# Mutating a nanobody against a Deinococcus DUF7352 protein

The target is a DUF7352 domain-containing protein from Deinococcus, possibly just one domain of it. The starting nanobody (VHH) sits on a patch of strands and neighbouring loops, where aromatic and aliphatic side chains lie beside acidic ones.

Target sequence: MTRDIIFKYPLQHGPDGTVLTLPHGAQPVHAGLQRTGPQLWIRHVDSRQGPTDVRTFRIVATGEVFPVDAGHIATYFSGDLVWHVIELTRPKAPARPSSGWLS

Starting nanobody: EVQLVESGGGLVQAGGSLGLSCSASGLTFPLVVMGWYRQAPGKQREFVARIFSSGLISYADTVKGRFTISRDNAKNTVYLQMNSLKPEDTAVYYCSSLNSFDQVYWGQGTLVTVSS

Predicted starting complex, target first:
Amino acid sequence: MTRDIIFKYPLQHGPDGTVLTLPHGAQPVHAGLQRTGPQLWIRHVDSRQGPTDVRTFRIVATGEVFPVDAGHIATYFSGDLVWHVIELTRPKAPARPSSGWLS
Amino acid sequence: EVQLVESGGGLVQAGGSLGLSCSASGLTFPLVVMGWYRQAPGKQREFVARIFSSGLISYADTVKGRFTISRDNAKNTVYLQMNSLKPEDTAVYYCSSLNSFDQVYWGQGTLVTVSS
Repeated sequence: MTRDIIFKYPLQHGPDGTVLTLPHGAQPVHAGLQRTGPQLWIRHVDSRQGPTDVRTFRIVATGEVFPVDAGHIATYFSGDLVWHVIELTRPKAPARPSSGWLS
Repeated sequence: EVQLVESGGGLVQAGGSLGLSCSASGLTFPLVVMGWYRQAPGKQREFVARIFSSGLISYADTVKGRFTISRDNAKNTVYLQMNSLKPEDTAVYYCSSLNSFDQVYWGQGTLVTVSS
């Protein structure tokens, strides 16, 4: 019997973002500032032994441009600054199976 | 330890120009948000200009068009070029940095006096 669980992951500013290996179907639920820095809370759905995805999260400022296909995850405050956590879309199309008409 | 050292303050006539600089040490400069704030006697410290690690720039409405912030990551230095100065710009100007963990650091400040 599996249960959902929420884990906390540190975020760091920077253009490369924060790269996490997460269970498939993991759901980011909140971001916020703690003493150790910005954090991302992610609900893990089902078993920790299942398939995983590589997911990338970036922190951007209000007014900063970012890729059009990125998803907004959460917004948090740092003094008079407002930060937005976005998830970058990585091209992860499955390898196209080779077939006689494609070779 | 983080150190921010401002320089370039002084006395200038209204309508004149002045350039400030802030040298930073003890931080990963290309990743930090750098900014300028100012405080006139008896007033609260107020935002002037900010430059993000991405290059995004923000100004207070009272300085837009007159002040220009820039950074030189090779020299770990942020600059504030102040043109068309007014007596209302008289204040102590403080350099600030916000690191990758949203921690704020301040310099000791440099005095700018604009005479009429």

Numbering is sequential along each chain. All structures and effects on binding here are computed, not measured. Each variant is made from, and compared with, the parent sequence, meaning the best design so far.

## S to R at position 100

The binder's S100, in CDR3, rests against the target's Q12. Versus the parent sequence, the arginine variant is probably the weaker binder. It has no reliable pose, but a long, charged side chain may fit poorly here. Serine stays.

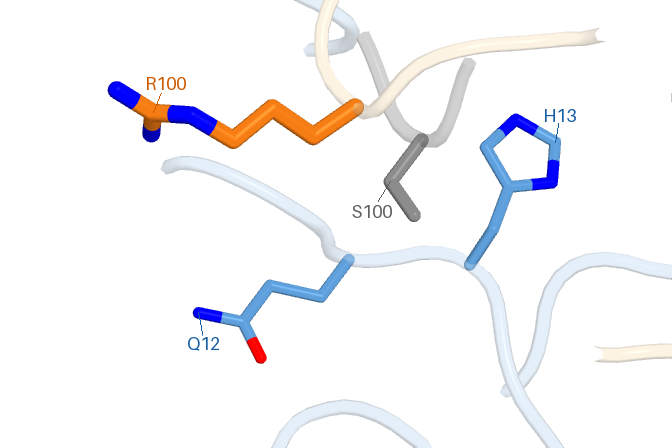
S to R at position 100 near target Q12 and H13, with the old side chain gray, the new one orange and target residues blue. Each close-up shows one of several predicted models, with close polar atoms joined by dashes; the text counts only contacts that most of the models share.

## S to V at position 54

In CDR2, the binder's S54 lies against target E64. Following the mutation, the complex shows impaired predicted binding, and valine is dropped. Its placement is uncertain, though an acidic neighbour plausibly prefers a small polar residue.

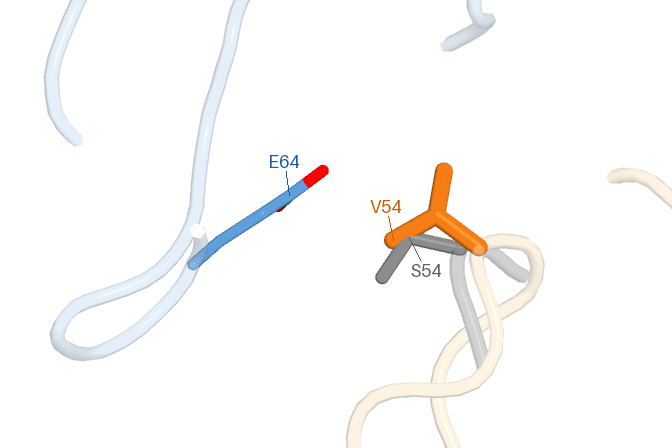
S to V at position 54, overlaid beside target E64.

## D to L at position 102

The binder's D102, in CDR3, hydrogen-bonds to target H13, Y76 and W83 and packs against L33 and S78. With leucine, binding is expected to decrease. No dependable pose emerges, but leucine's side chain cannot accept those bonds, which likely explains it. Aspartate stays.

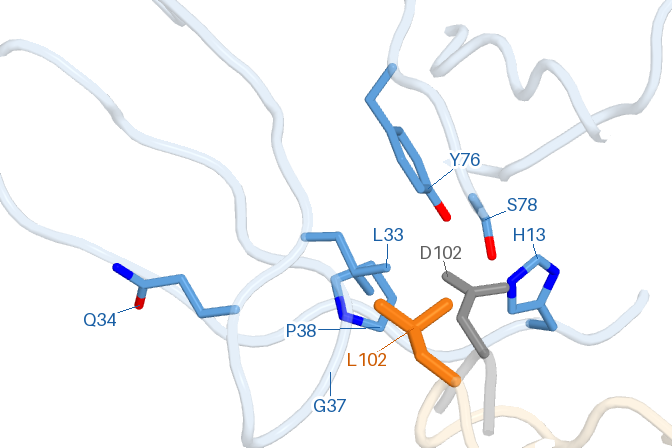
D to L at position 102, overlaid among target H13, L33, Y76 and S78.

## N to R at position 99

The binder's N99, also in CDR3, only grazes target H13. Against the parent sequence, this variant loses on predicted affinity and is discarded. Its pose is unresolved, and such a faint original contact doesn't explain the loss.

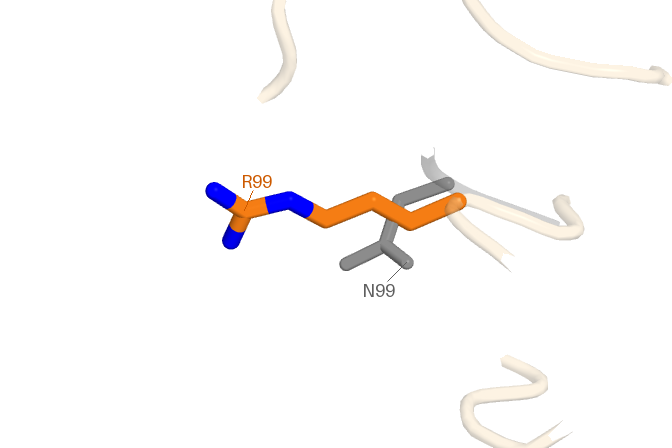
N to R at position 99 in overlay, with no target residue close enough to draw.

## D to S at position 102

Serine replaces the binder aspartate that bonds to target H13, Y76 and W83. For binding, the mutation is predicted to be detrimental, so D102 remains. The pose is uncertain, but a short, neutral hydroxyl probably cannot cover the same partners as a carboxylate.

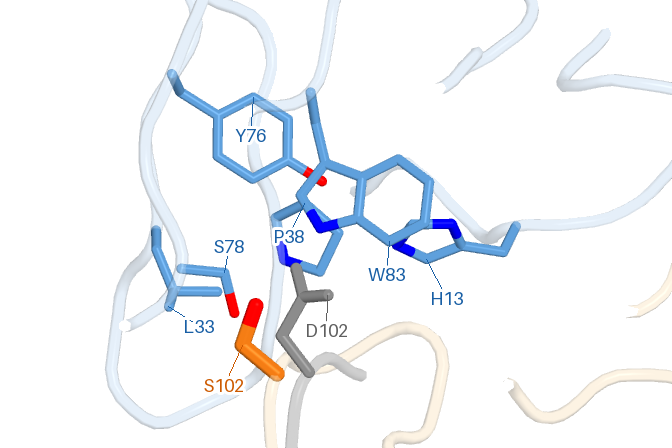
D to S at position 102, overlaid near target H13, Y76, S78 and W83.

## S to T at position 100

This adds a methyl group to the binder serine touching target Q12. The variant is probably the stronger binder and becomes the parent sequence. T100 hydrogen-bonds to Q12, packs against Q12 and H13, and forms a backbone-to-backbone hydrogen bond with H13. Branching may steady the loop while preserving the hydroxyl.

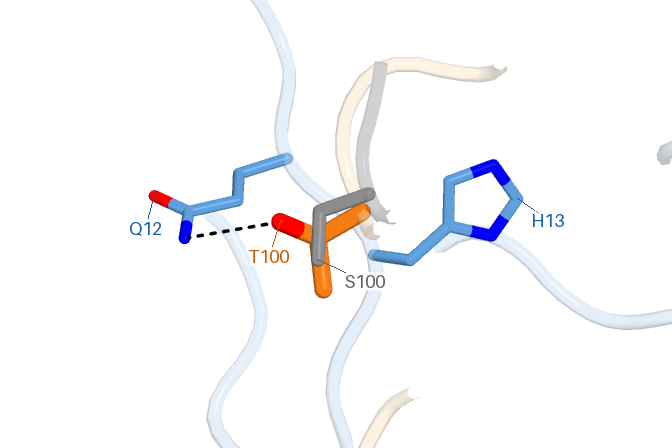
S to T at position 100 beside target Q12 and H13.

## R to G at position 50

The binder's R50, in CDR2, forms a salt bridge with target D80 and lies against L81. With glycine, the complex shows severely impaired predicted binding, so arginine stays. There is no trustworthy pose, but removing the side chain presumably costs both charge pairing and packing.

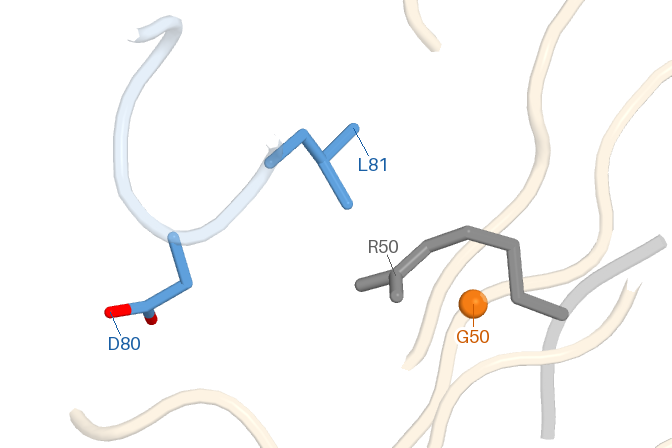
R to G at position 50 near target D80 and L81.

## T to D at position 100

The binder's T100 bonds to and packs against target Q12 and H13. With aspartate, binding is expected to fall below that of the parent sequence, which is kept. The variant has no clear pose. Since arginine also did poorly, this spot may dislike either charge.

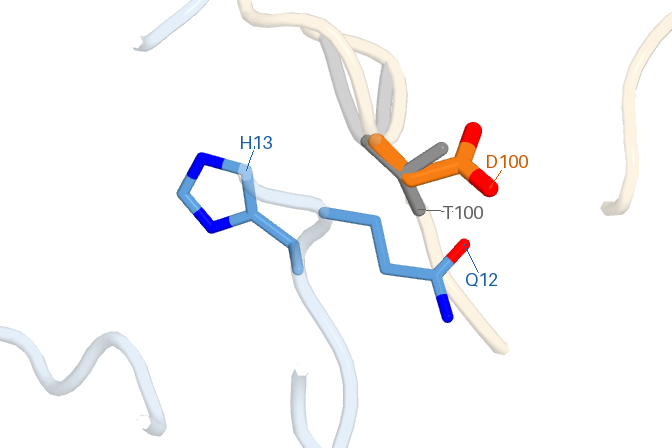
T to D at position 100 beside target Q12 and H13.

## R to Q at position 50

Glutamine is polar, but shorter than the binder arginine contacting target D80 and L81, and neutral. The variant loses heavily on predicted affinity and is set aside. Its pose is unresolved, but together with glycine it suggests that arginine's charge, reach or both are needed.

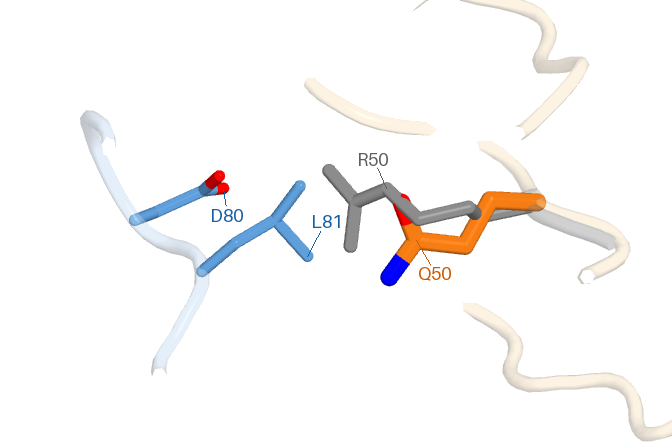
R to Q at position 50, overlaid near target D80 and L81.

## D to N at position 102

The binder's D102 still bonds to target H13, Y76 and W83, and now also touches P38. Asparagine is predicted to be strongly detrimental and is not kept. No reliable pose results. Its shape is nearly the same as aspartate's, so all the substitutions here point toward a need for the carboxylate itself.

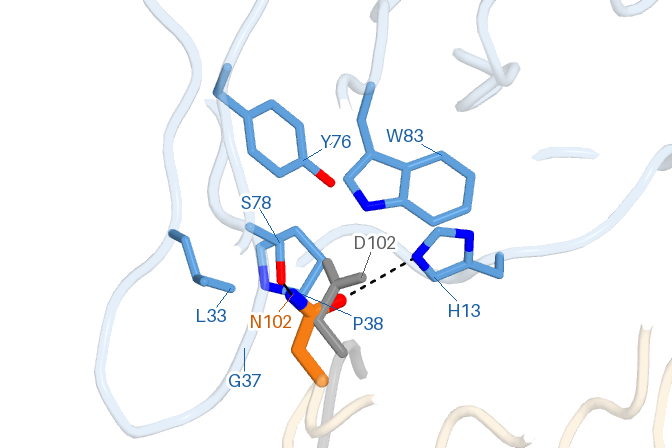
D to N at position 102 among target H13, P38, Y76 and W83.

## F to V at position 52

The binder's F52, in CDR2, covers target A61, L81 and W83. The valine variant is probably a much weaker binder, so phenylalanine stays. Although the pose is uncertain, valine is likely too small to span this hydrophobic patch.

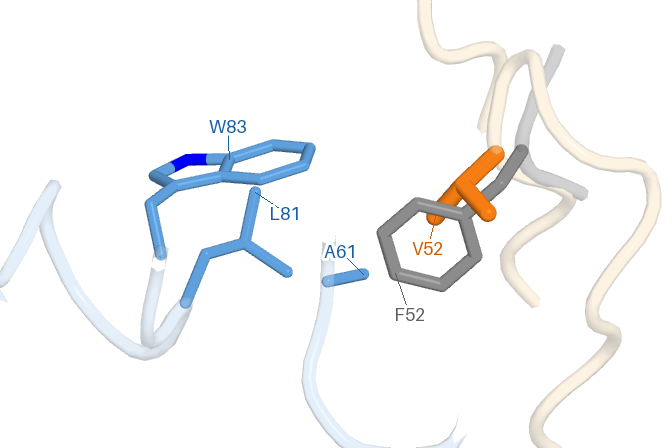
F to V at position 52, overlaid against target A61, L81 and W83.

## L to I at position 31

The binder's L31, in CDR1, just brushes target G14 and P15. Following the mutation, the complex shows improved predicted binding, and this becomes the parent sequence.

The pose shifts, and CDR1 engages the target's C-terminal tail. I31 makes backbone-to-backbone hydrogen bonds with target G100 and L102 and packs against W101. Binder P30, V32 and M34 pick up target L102, H13 and W101, respectively. Meanwhile, binder L98 loses its packing on W83, and T100 loses its bond and packing with Q12. Isoleucine favors an extended backbone, which may help it pair with the tail, though the whole rearrangement could contribute.

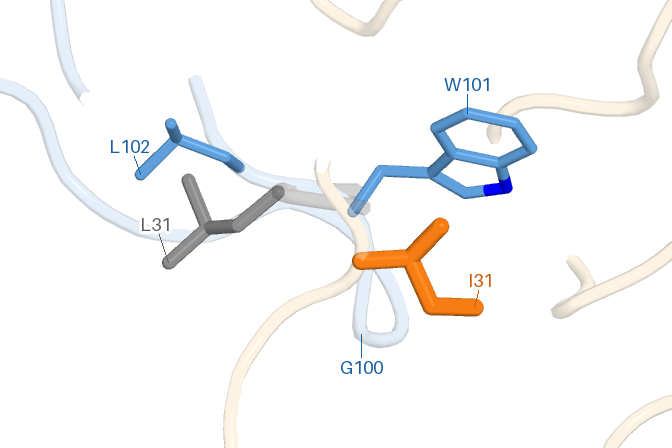
L to I at position 31, overlaid beside target G100, W101 and L102.

## L to F at position 98 and F to L at position 101

Both sit in CDR3. The binder's L98 only skims target H13, S78, L81 and W83, while its F101 rests on Q12. With both mutations, binding is expected to increase, and the pair is carried forward.

Binder F98 packs against S78, L81 and W83, L101 lightly touches L33, T36, G37 and P38, and D102 gains a hydrogen bond to target Y76. The ring may fill space that leucine left open, but this variant alone cannot apportion credit.

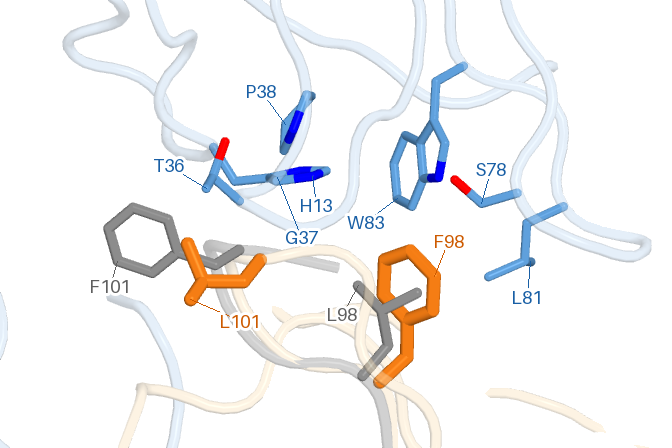
L to F at position 98 and F to L at position 101, near target T36, P38, S78, L81 and W83.

## T to R at position 100

The binder's T100 now sits against target H13 and L102. The arginine variant loses badly on predicted affinity, so threonine stays. No convincing pose emerges, but as before, bulk and charge seem unwelcome here.

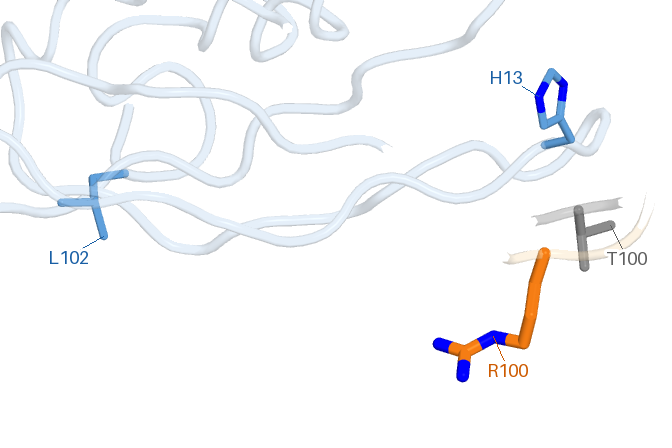
T to R at position 100 beside target H13 and L102.

## L to F at position 101

This reverts the binder's L101, which makes only glancing contact with target L33 and T36 through P38. For binding, the mutation is predicted to be about neutral, and the parent sequence keeps leucine.

Binder F101 returns to target Q12, T100 regains its backbone bond with H13, and L56 loses its packing on E64. Since either residue serves at 101, the earlier pair's gain probably came from F98.

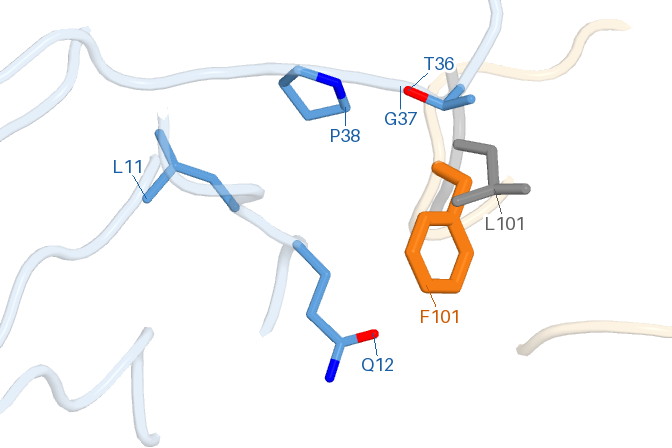
L to F at position 101 near target Q12, T36, G37 and P38.

## V to L at position 33 and F to I at position 98

The binder's V33, in CDR1, touches target W83, and its F98 covers S78, L81 and W83. This variant is probably a far weaker binder and is dropped.

The pose shifts, and both new side chains pack on L81 without W83. Binder D102 gains packing on H13, but L27 and P30 come off the target's tail, and I31 loses its backbone bond to target G100. Losing these tail and W83 contacts plausibly hurts, though neither mutation can be singled out.

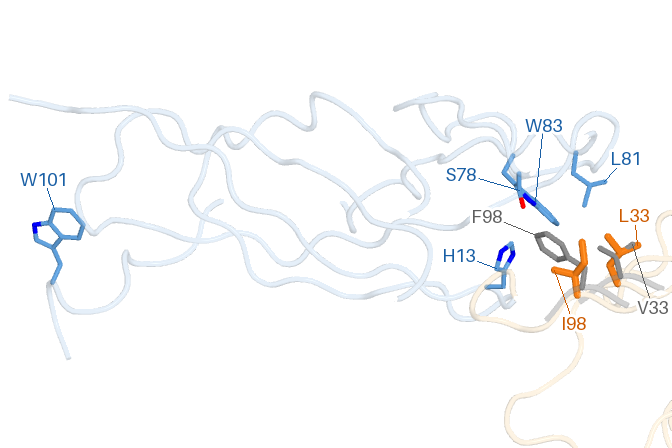
V to L at position 33 and F to I at position 98, near target S78, L81, W83 and W101.

## F to L at position 98 and T to S at position 100

These restore the starting residues where binder F98 covers target S78, L81 and W83, and T100 meets target H13 and L102. The complex shows impaired predicted binding, so the parent sequence stands.

Binder L98 only skims the same patch, and S100 grazes Q12, H13 and P38. The tail contacts of binder L27 and P30 vanish again, as does I31's bond to target G100. CDR3 packing may help hold the tail arrangement, but the mutations' separate effects are unknown.

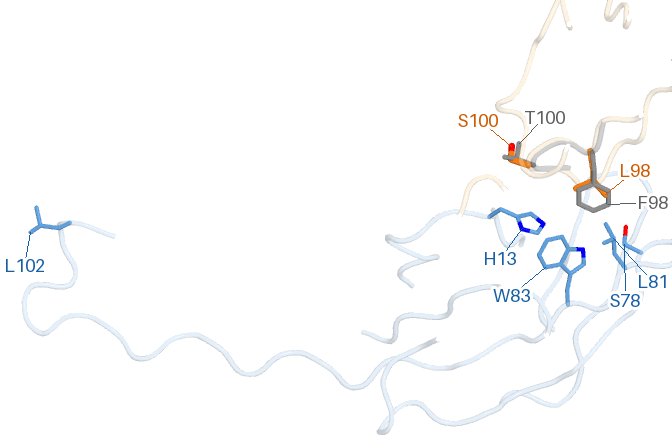
F to L at position 98 and T to S at position 100, near target H13, L81, W83 and L102.

## The resulting design

The best design carries L to I at position 31, L to F at position 98, S to T at position 100 and F to L at position 101. It is predicted to bind far better than the start, although its modelled interface is only moderately confident.

Final sequence: EVQLVESGGGLVQAGGSLGLSCSASGLTFPIVVMGWYRQAPGKQREFVARIFSSGLISYADTVKGRFTISRDNAKNTVYLQMNSLKPEDTAVYYCSSFNTLDQVYWGQGTLVTVSS

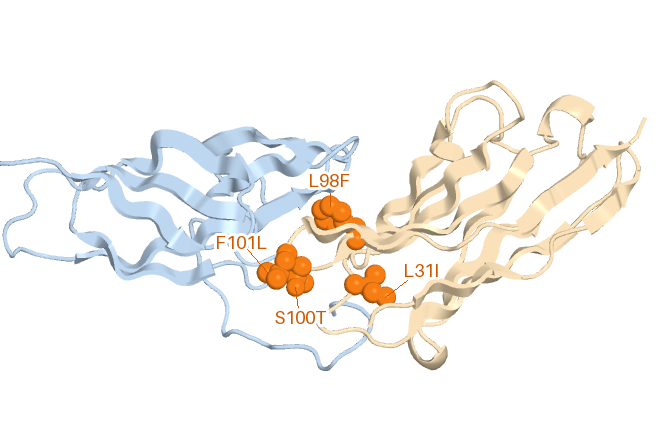
The whole final complex, with the target pale blue, the binder pale orange and side chains that differ from the start as orange spheres.

## What this target wants

The predictions favor a binder with arginine at 50 to pair with target D80, and aspartate at 102 to bond with target H13, Y76 and S78. They favor phenylalanines at binder positions 52 and 98 over the hydrophobic patch around target L81 and W83. Isoleucine at 31 suits backbone pairing with the target's tail and packing on its W101. Binder position 100 does best with small, neutral threonine, while 101 accepts leucine or phenylalanine.

The same predictions argue against removing the charges at binder positions 50 and 102, shrinking the aromatic side chains, or charging position 100. They also discourage arginine at 99, valine at 54, and combining leucine at 33 with isoleucine at 98.